Student: The target is small ribosomal subunit protein bS6 from the Patescibacteria group: MKENKIKYQIVVVLDPKVEKKEVFIDKIGDFIDGMGAKVAKKENLGTKELAYEIKENNKADFWILNVESEKNLKFNDFNVFLNREVNVIRYLILK

The starting nanobody, numbered sequentially along its chain, is: QLQLVESGGGLVQAGGSLRLSCTASGSVWLMGWFRQGPGKEREFVAVIFDFGPLSYYVDSVKGRFTISRDNAKNTLYLQMNSLKSEDTAVYYCAAGSPENPNKAYWGKGTRVTVSS

Backbone model:
Amino acid sequence: MKENKIKYQIVVVLDPKVEKKEVFIDKIGDFIDGMGAKVAKKENLGTKELAYEIKENNKADFWILNVESEKNLKFNDFNVFLNREVNVIRYLILK
Amino acid sequence: QLQLVESGGGLVQAGGSLRLSCTASGSVWLMGWFRQGPGKEREFVAVIFDFGPLSYYVDSVKGRFTISRDNAKNTLYLQMNSLKSEDTAVYYCAAGSPENPNKAYWGKGTRVTVSS
């Protein structure tokens, strides 16, 4: 039986004007690597029209990051990191 | 605190249908369904965002499952058709709240068993 890994899905909603969105997502992935975890899969859900504006955007680019860890992660520094990113409209950490 | 209450799980024969519901106690910007089958990792099923008609599904359920919302009832639905035994799982409702957008809220889950 395999070891019990802890899995997270992190939803990231990006400003549609971000150039080279995958490079920016990799920056987030590098932060996660620094936390001692691994991004096992990245899913781009695409750029979609919004039913209402958020921070003057009528579109956003949606991503899900599948993260694996051998230990419970503390997200305090990650939250600070993402809260400072003007390109990140919203994010949500799901466990 | 945002609370999520799932319902609609049960036992159904393969090929059958079932509709899951999840009622949120407050405003949400995202709601979705996850599931965990016996001895398996939890997996994403479907998500719907409040601020747009955006829904997204894992490939294994496309064409069979439909996620939707009733804004008047603040309720998320998952219509599951053409059910297969591999759909057997505990289905969890998940949500994000605009009030605390970085915090995930989870329901207790509702069990779906598909008999062959």
């Amino acid at each position: 039986m395999k070891e019990n890994k802890i899995k997270y899905q992190i939803v990231v909603v990006l400003d549609p004007k971000v150039e080279k969105k995958e490079v920016f997502i990799d920056k987030i992935g590098d932060f996660i690597d620094g936390m001692g975890a691994k991004v096992a899969k990245k899913e781009n859900l695409g750029t979609k029209e919004l039913a209402y504006e958020i921070k003057e955007n009528n579109k956003a680019d949606f991503w899900i990051l599948n993260v694996e860890s051998e230990k419970n992660l503390k997200f305090n520094d990650f939250n600070v990191f993402l809260n400072r990113e003007v390109n990140v409209i919203r994010y949500l950490i799901l466990k | 605190q945002l609370q999520l209450v799932e319902s609609g799980g049960g036992l159904v024969q393969a090929g059958g249908s079932l509709r899951l519901s999840c009622t949120a106690s407050g405003s949400v910007w995202l709601m979705g369904w996850f599931r965990q089958g016996p001895g398996k990792e939890r997996e994403f099923v479907a998500v719907i965002f409040d601020f747009g008609p955006l829904s997204y599904y894992v490939d294994s359920v496309k064409g069979r499952f439909t996620i939707s919302r009733d804004n008047a009832k603040n309720t998320l639905y998952l219509q599951m058709n053409s059910l297969k035994s591999e759909d057997t799982a505990v289905y969890y409702c998940a949500a994000g709240s605009p009030e605390n957008p970085n915090k995930a809220y989870w329901g207790k889950g509702t069990r779906v068993t598909v008999s062959s």

Tutor: All structures and binding effects here are computed predictions, not experimental measurements.

Student: The first mutant changes binder Phe49 to Tyr and Gly96 to Met. Phe49 rests on target Val11 and Phe62, and Gly96 grazes target Leu92. Where does it land relative to the starting design, our baseline?

Tutor: Far below it in predicted binding, with no reliable bound arrangement. A hydroxyl in a greasy patch or extra bulk at position 96 could be responsible, but their effects cannot be separated.

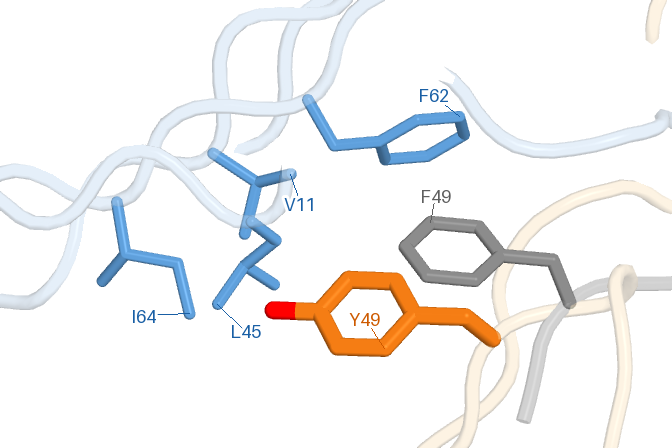
Binder Phe49 to Tyr is shown with the old side chain gray, the new one orange, and target Val11, Leu45, Phe62 and Ile64 blue. These views use one predicted model apiece and draw its polar contacts as dashes; a bond that most other predictions lack is treated as absent in the text.

Student: Binder Trp29 lies against target Val11, Val13, Arg90, Tyr91 and Leu92, and binder Ala104 meets that same leucine. With Trp29 to Tyr and Ala104 to Asp, is binding tighter or looser?

Tutor: Looser, the predictions say, and again the binder cannot be placed with confidence. Shrinking the ring and putting a charge beside leucine may each spoil nonpolar packing.

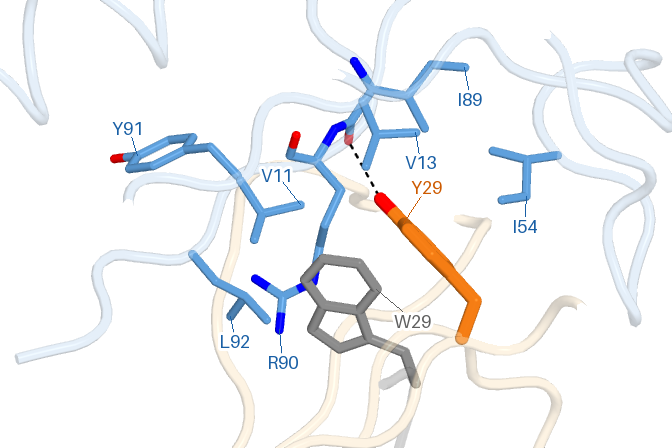
Binder Trp29 to Tyr is shown with target Val11, Val13, Arg90, Tyr91 and Leu92.

Student: Binder Gly52 has no consistent contact with the target. Does Gly52 to Ala reduce affinity?

Tutor: No, predicted affinity rises greatly, and this mutant becomes the baseline. The new methyl group sits against target Phe62. It probably fills a small hydrophobic gap, and alanine may also steady the loop.

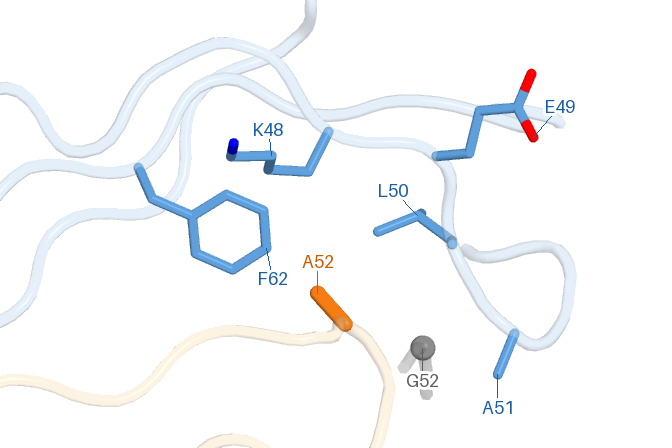
Binder Gly52 to Ala is shown with target Lys48, Glu49, Leu50, Ala51 and Phe62.

Student: Would you expect binder Ala104 to Gly, which removes the methyl touching target Leu92, to loosen the hold?

Tutor: Yes, the modelled hold loosens sharply. Gly104 makes a backbone hydrogen bond with target Ile93, but the binder shifts, and its Trp29 leaves target Val11, Val13 and Tyr91. The methyl seems to help seat the binder on this strand.

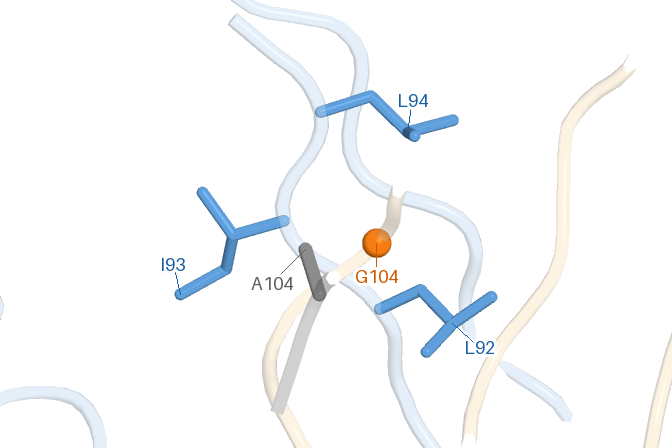
Binder Ala104 to Gly is shown with target Leu92, Ile93 and Leu94.

Student: Binder Asn102 hydrogen-bonds to target Asn83, in a helix, and leans on target Tyr91. Where does Asn102 to Ile land?

Tutor: Far below the baseline in the predictions. Isoleucine touches target Asn79 and Tyr91 but loses the hydrogen bond, and binder Pro101 comes off target Arg90. A branched, greasy side chain appears ill suited to this partly polar spot.

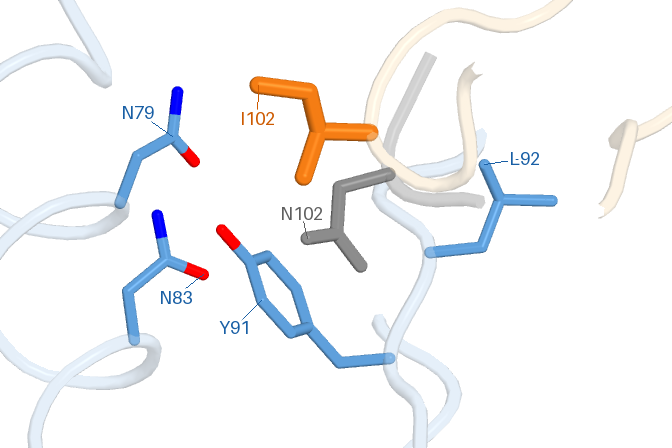
Binder Asn102 to Ile is shown with target Asn79, Asn83, Tyr91 and Leu92.

Student: Binder Pro53 only brushes target Glu49, and binder Asn100 has no regular partner. Is the mutant with Pro53 to Asp and Asn100 to Asp tighter or looser?

Tutor: It is predicted to be looser. Neither aspartate settles against the target, and binder Asp50 loses its hydrogen bond to target Tyr52. Lost proline rigidity or added negative charge near target Glu49 might contribute.

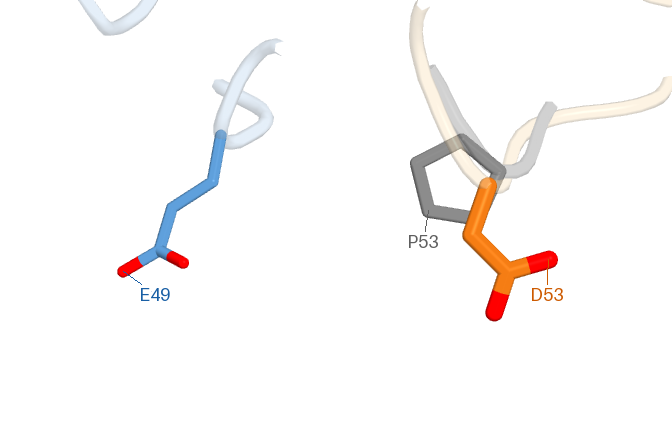
Binder Pro53 to Asp is shown with target Glu49.

Student: Binder Phe51 nestles among target Leu50, Tyr52, Ile54 and Phe62, its backbone bonded to that of target Ala51. Does Phe51 to Met, together with Ala104 to Gly beside target Leu92, reduce affinity?

Tutor: Yes, computed affinity falls steeply. The binder shifts, Met51 keeps only target Ile54, and Gly104 again bonds to target Ile93. Since Ala104 to Gly is very damaging alone, methionine's share is unclear.

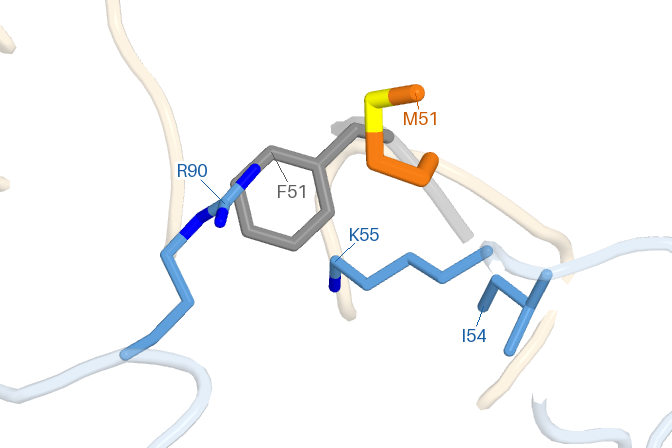
Binder Phe51 to Met is shown with target Ile54, Lys55 and Arg90, the old binder laid onto the new pose.

Student: Binder Lys103 just reaches target Leu92. Would you expect Lys103 to Leu to loosen the hold?

Tutor: Yes, the predicted hold loosens. Binder Leu103, Phe44 and Val47 gather on target Leu94, while binder Trp29 loses target Val11, Val13 and Tyr91. The new hydrophobic cluster may not repay what is lost elsewhere.

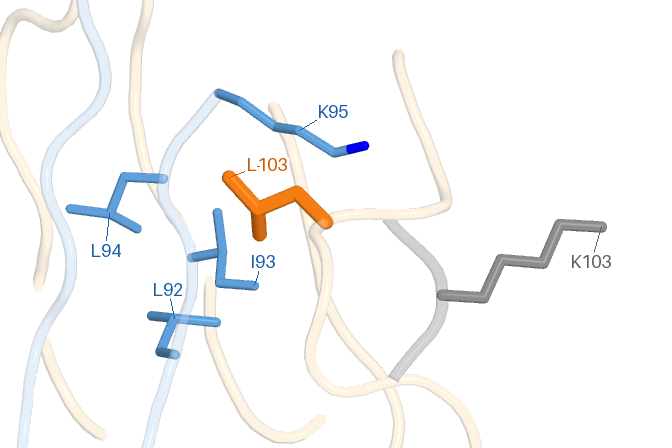
Binder Lys103 to Leu is shown with target Leu92 through Lys95, the old binder laid onto the new pose.

Student: Binder Gly96 skims target Leu92. Where does Gly96 to Trp land?

Tutor: About on par in predicted binding, so the baseline keeps glycine. Trp96 covers target Leu92 and Leu94 and hydrogen-bonds to the backbone of target Ile93, but binder Trp29 loses the same partners as before. Gains and losses plausibly cancel.

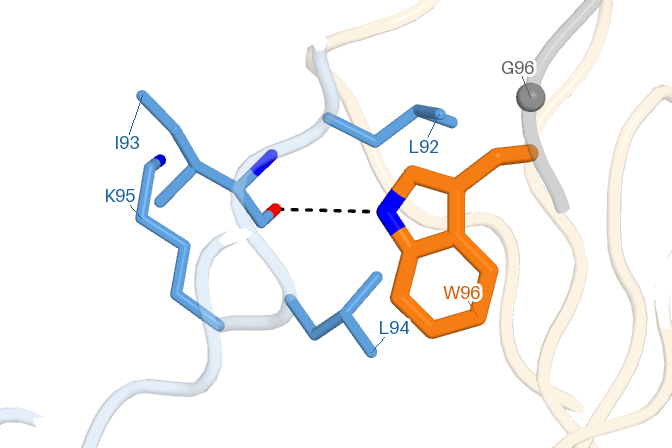
Binder Gly96 to Trp is shown with target Leu92 through Lys95.

Student: Binder Leu54 contacts target Leu45, Lys48 and Phe62, and binder Pro101 rests on target Arg90. Do Leu54 to Tyr and Pro101 to Ile make a tighter or a looser binder?

Tutor: A much looser one, as modelled. Ile101 still meets target Arg90, but Tyr54 lies against target Lys48 and Glu49, and both it and binder Ala52 are off target Phe62. That lost packing is a plausible cause, though neither replacement is isolated.

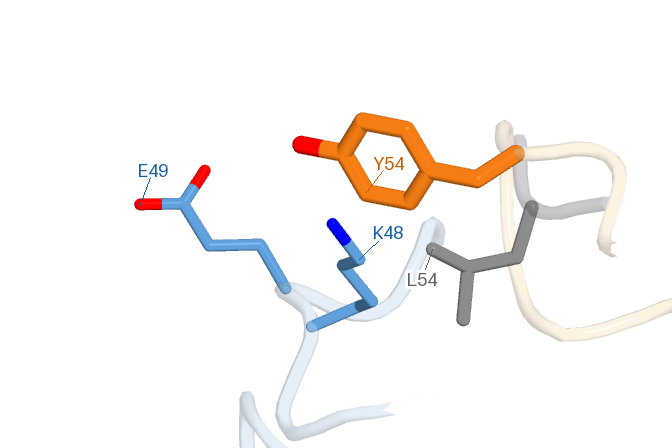
Binder Leu54 to Tyr is shown with target Lys48 and Glu49, the old binder laid onto the new pose.

Student: Binder Val28 makes only glancing contact with target Tyr52. Does Val28 to Ile reduce affinity?

Tutor: Yes, predicted affinity drops a great deal. Ile28 has no lasting target contact, and binder Phe34 slips off target Lys95. These small differences do not explain so large a loss.

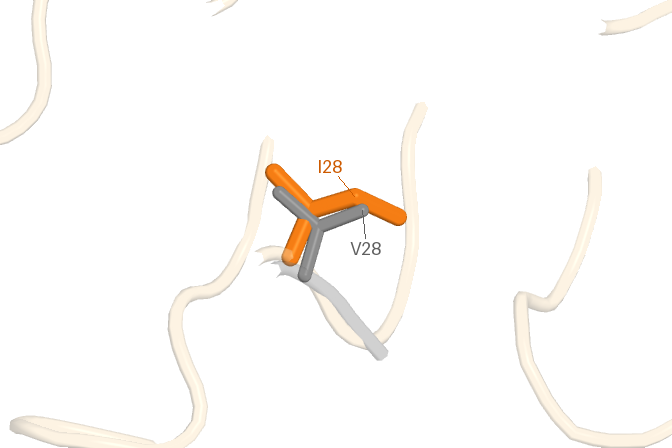
Binder Val28 to Ile is shown, with no target residue near enough to draw.

Student: Binder Asp50 hydrogen-bonds to target Tyr52. Would you expect Asp50 to Trp to loosen the hold?

Tutor: No, the computed hold tightens, and Trp50 joins Ala52 in the baseline. The tryptophan has no consistent target contact, although neighbouring binder Phe49 now reaches target Leu45. The benefit may be indirect, through loop shape or removal of a charge.

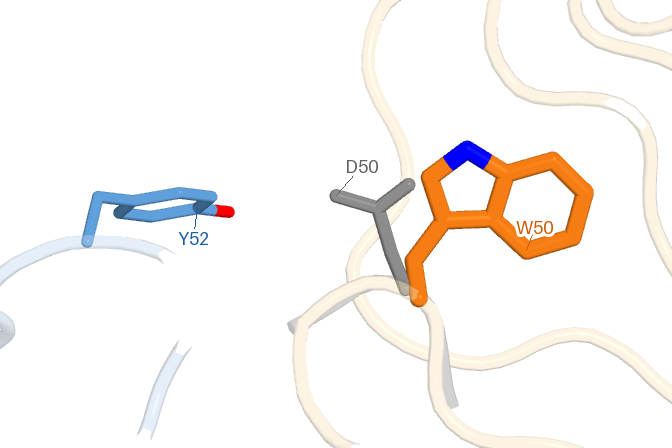
Binder Asp50 to Trp is shown with target Tyr52.

Student: Binder Gly96 still lies at the edge of target Leu92. Where does Gly96 to Leu land against this new baseline?

Tutor: Far below it, by prediction. Leu96 presses on target Leu92, but binder Trp29 loses target Val11, Val13 and Tyr91, and binder Lys62 nears the like-charged target Lys41. Leucine seems to cause the same disturbance as tryptophan here, without its compensating hydrogen bond and wider packing.

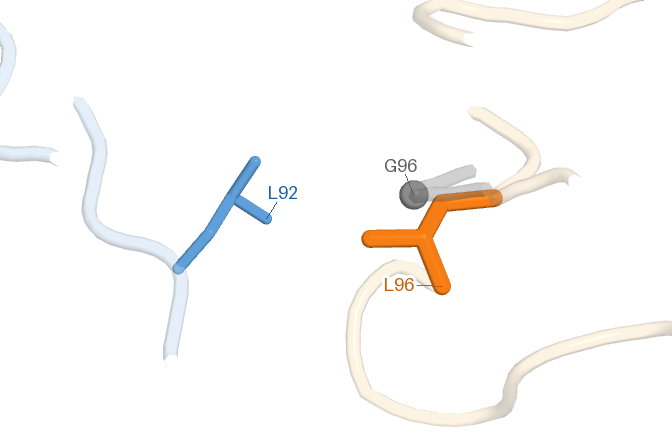
Binder Gly96 to Leu is shown with target Leu92.

Student: Binder Phe51 sits among target Leu50, Tyr52, Ile54 and Phe62. Binder Tyr56 lies over target Glu43, Leu45 and Ile64 and hydrogen-bonds to target Asn66. With Phe51 to Tyr and Tyr56 to Leu, is binding tighter or looser?

Tutor: Much looser in the predictions. Tyr51 keeps the old contacts, whereas Leu56 loses target Leu45 and Asn66. That points toward position 56, but a hydroxyl in the greasy pocket around position 51 could also be costly.

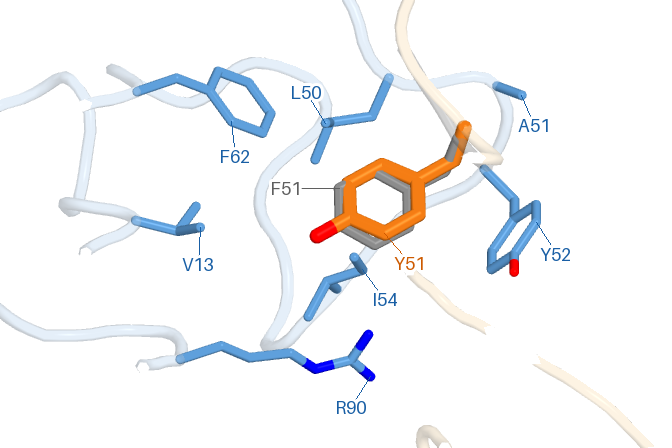
Binder Phe51 to Tyr is shown with target Leu50, Ala51, Tyr52, Ile54 and Phe62.

Student: Does binder Phe51 to Ile, in that same pocket, reduce affinity when paired with Pro98 to Asp? The proline hardly reaches target Arg90.

Tutor: No, predicted affinity increases, and both replacements enter the baseline. Ile51 preserves the pocket contacts and the backbone bond to target Ala51. Asp98 forms a salt bridge with target Arg90 and a hydrogen bond to target Tyr52. Either replacement, or both, could supply the gain.

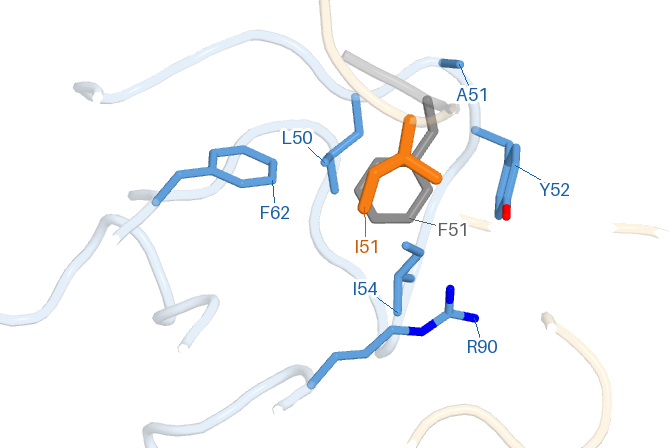
Binder Phe51 to Ile is shown with target Leu50, Ala51, Tyr52, Ile54, Phe62 and Arg90.

Student: Binder Asn102 now rests on target Tyr91 and hydrogen-bonds to its backbone. Would you expect Asn102 to Ser to loosen the hold?

Tutor: No, the modelled hold is about unchanged, and Asn102 stays. Serine makes both interactions, though binder Tyr56 loses its bond to target Asn66. Taken with the isoleucine mutant, this suggests that position 102 suits a small polar residue.

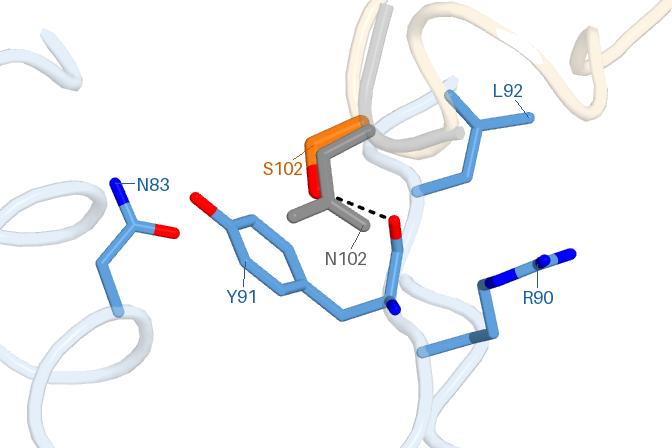
Binder Asn102 to Ser is shown with target Asn83, Arg90, Tyr91 and Leu92.

Student: Binder Ala52 tucks against target Phe62. Where does Ala52 to Tyr land?

Tutor: Far below the baseline in computed binding. The new ring meets target Lys48 instead of Phe62. The space apparently takes a methyl but is too tight for tyrosine.

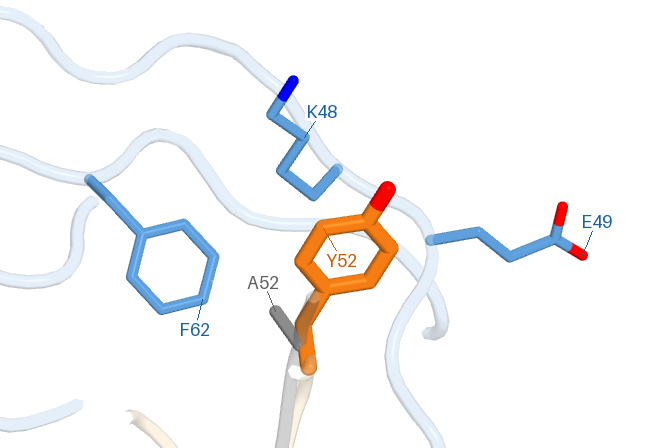
Binder Ala52 to Tyr is shown with target Lys48, Glu49 and Phe62.

Student: Binder Asp98 pairs with target Arg90 and hydrogen-bonds to target Tyr52. Does Asp98 to Val reduce affinity?

Tutor: No, predicted affinity is about steady, and the baseline keeps Asp98. Valine gives up both interactions and only grazes target Tyr52, so the salt bridge looks dispensable. The earlier gain may come from Ile51 or from removing Pro98.

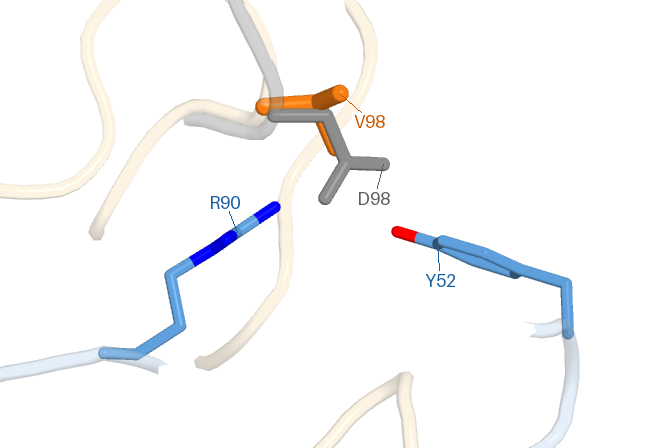
Binder Asp98 to Val is shown with target Tyr52 and Arg90.

Student: Which design ranks best overall?

Tutor: The one carrying Asp50 to Trp, Phe51 to Ile, Gly52 to Ala and Pro98 to Asp. It has a confidently modelled interface and is predicted to bind far better than the start: QLQLVESGGGLVQAGGSLRLSCTASGSVWLMGWFRQGPGKEREFVAVIFWIAPLSYYVDSVKGRFTISRDNAKNTLYLQMNSLKSEDTAVYYCAAGSDENPNKAYWGKGTRVTVSS

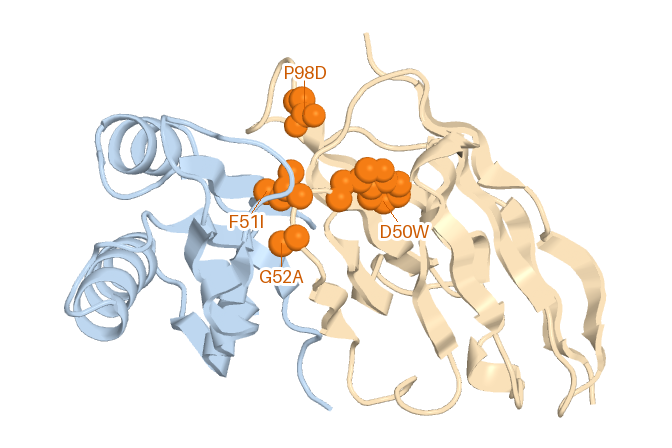
The whole final complex is shown with the target pale blue, the binder pale orange, and side chains that differ from the start as orange spheres.

Student: What does this target want from a binder?

Tutor: The predictions favor hydrophobic cover across its strands. Binder Trp29 spans target Val11, Val13 and Arg90 through Leu92, while binder Phe49, Ile51, Ala52 and Leu54 surround target Phe62. Binder Tyr56 offers a ring to target Leu45 and Ile64, and binder Phe34 and Trp106 cover target Leu94.

They also favor a close fit on the binder's side: alanine at 52 and 104, valine at 28, and a small hydrogen-bonding residue at 102. Tryptophan beats aspartate at 50, position 98 accepts aspartate or valine, and position 96 accepts glycine or tryptophan. They argue against tyrosine at 52, glycine at 104, isoleucine at 28 or 102, and leucine at 96 or 103, where new contacts come at the expense of Trp29's packing.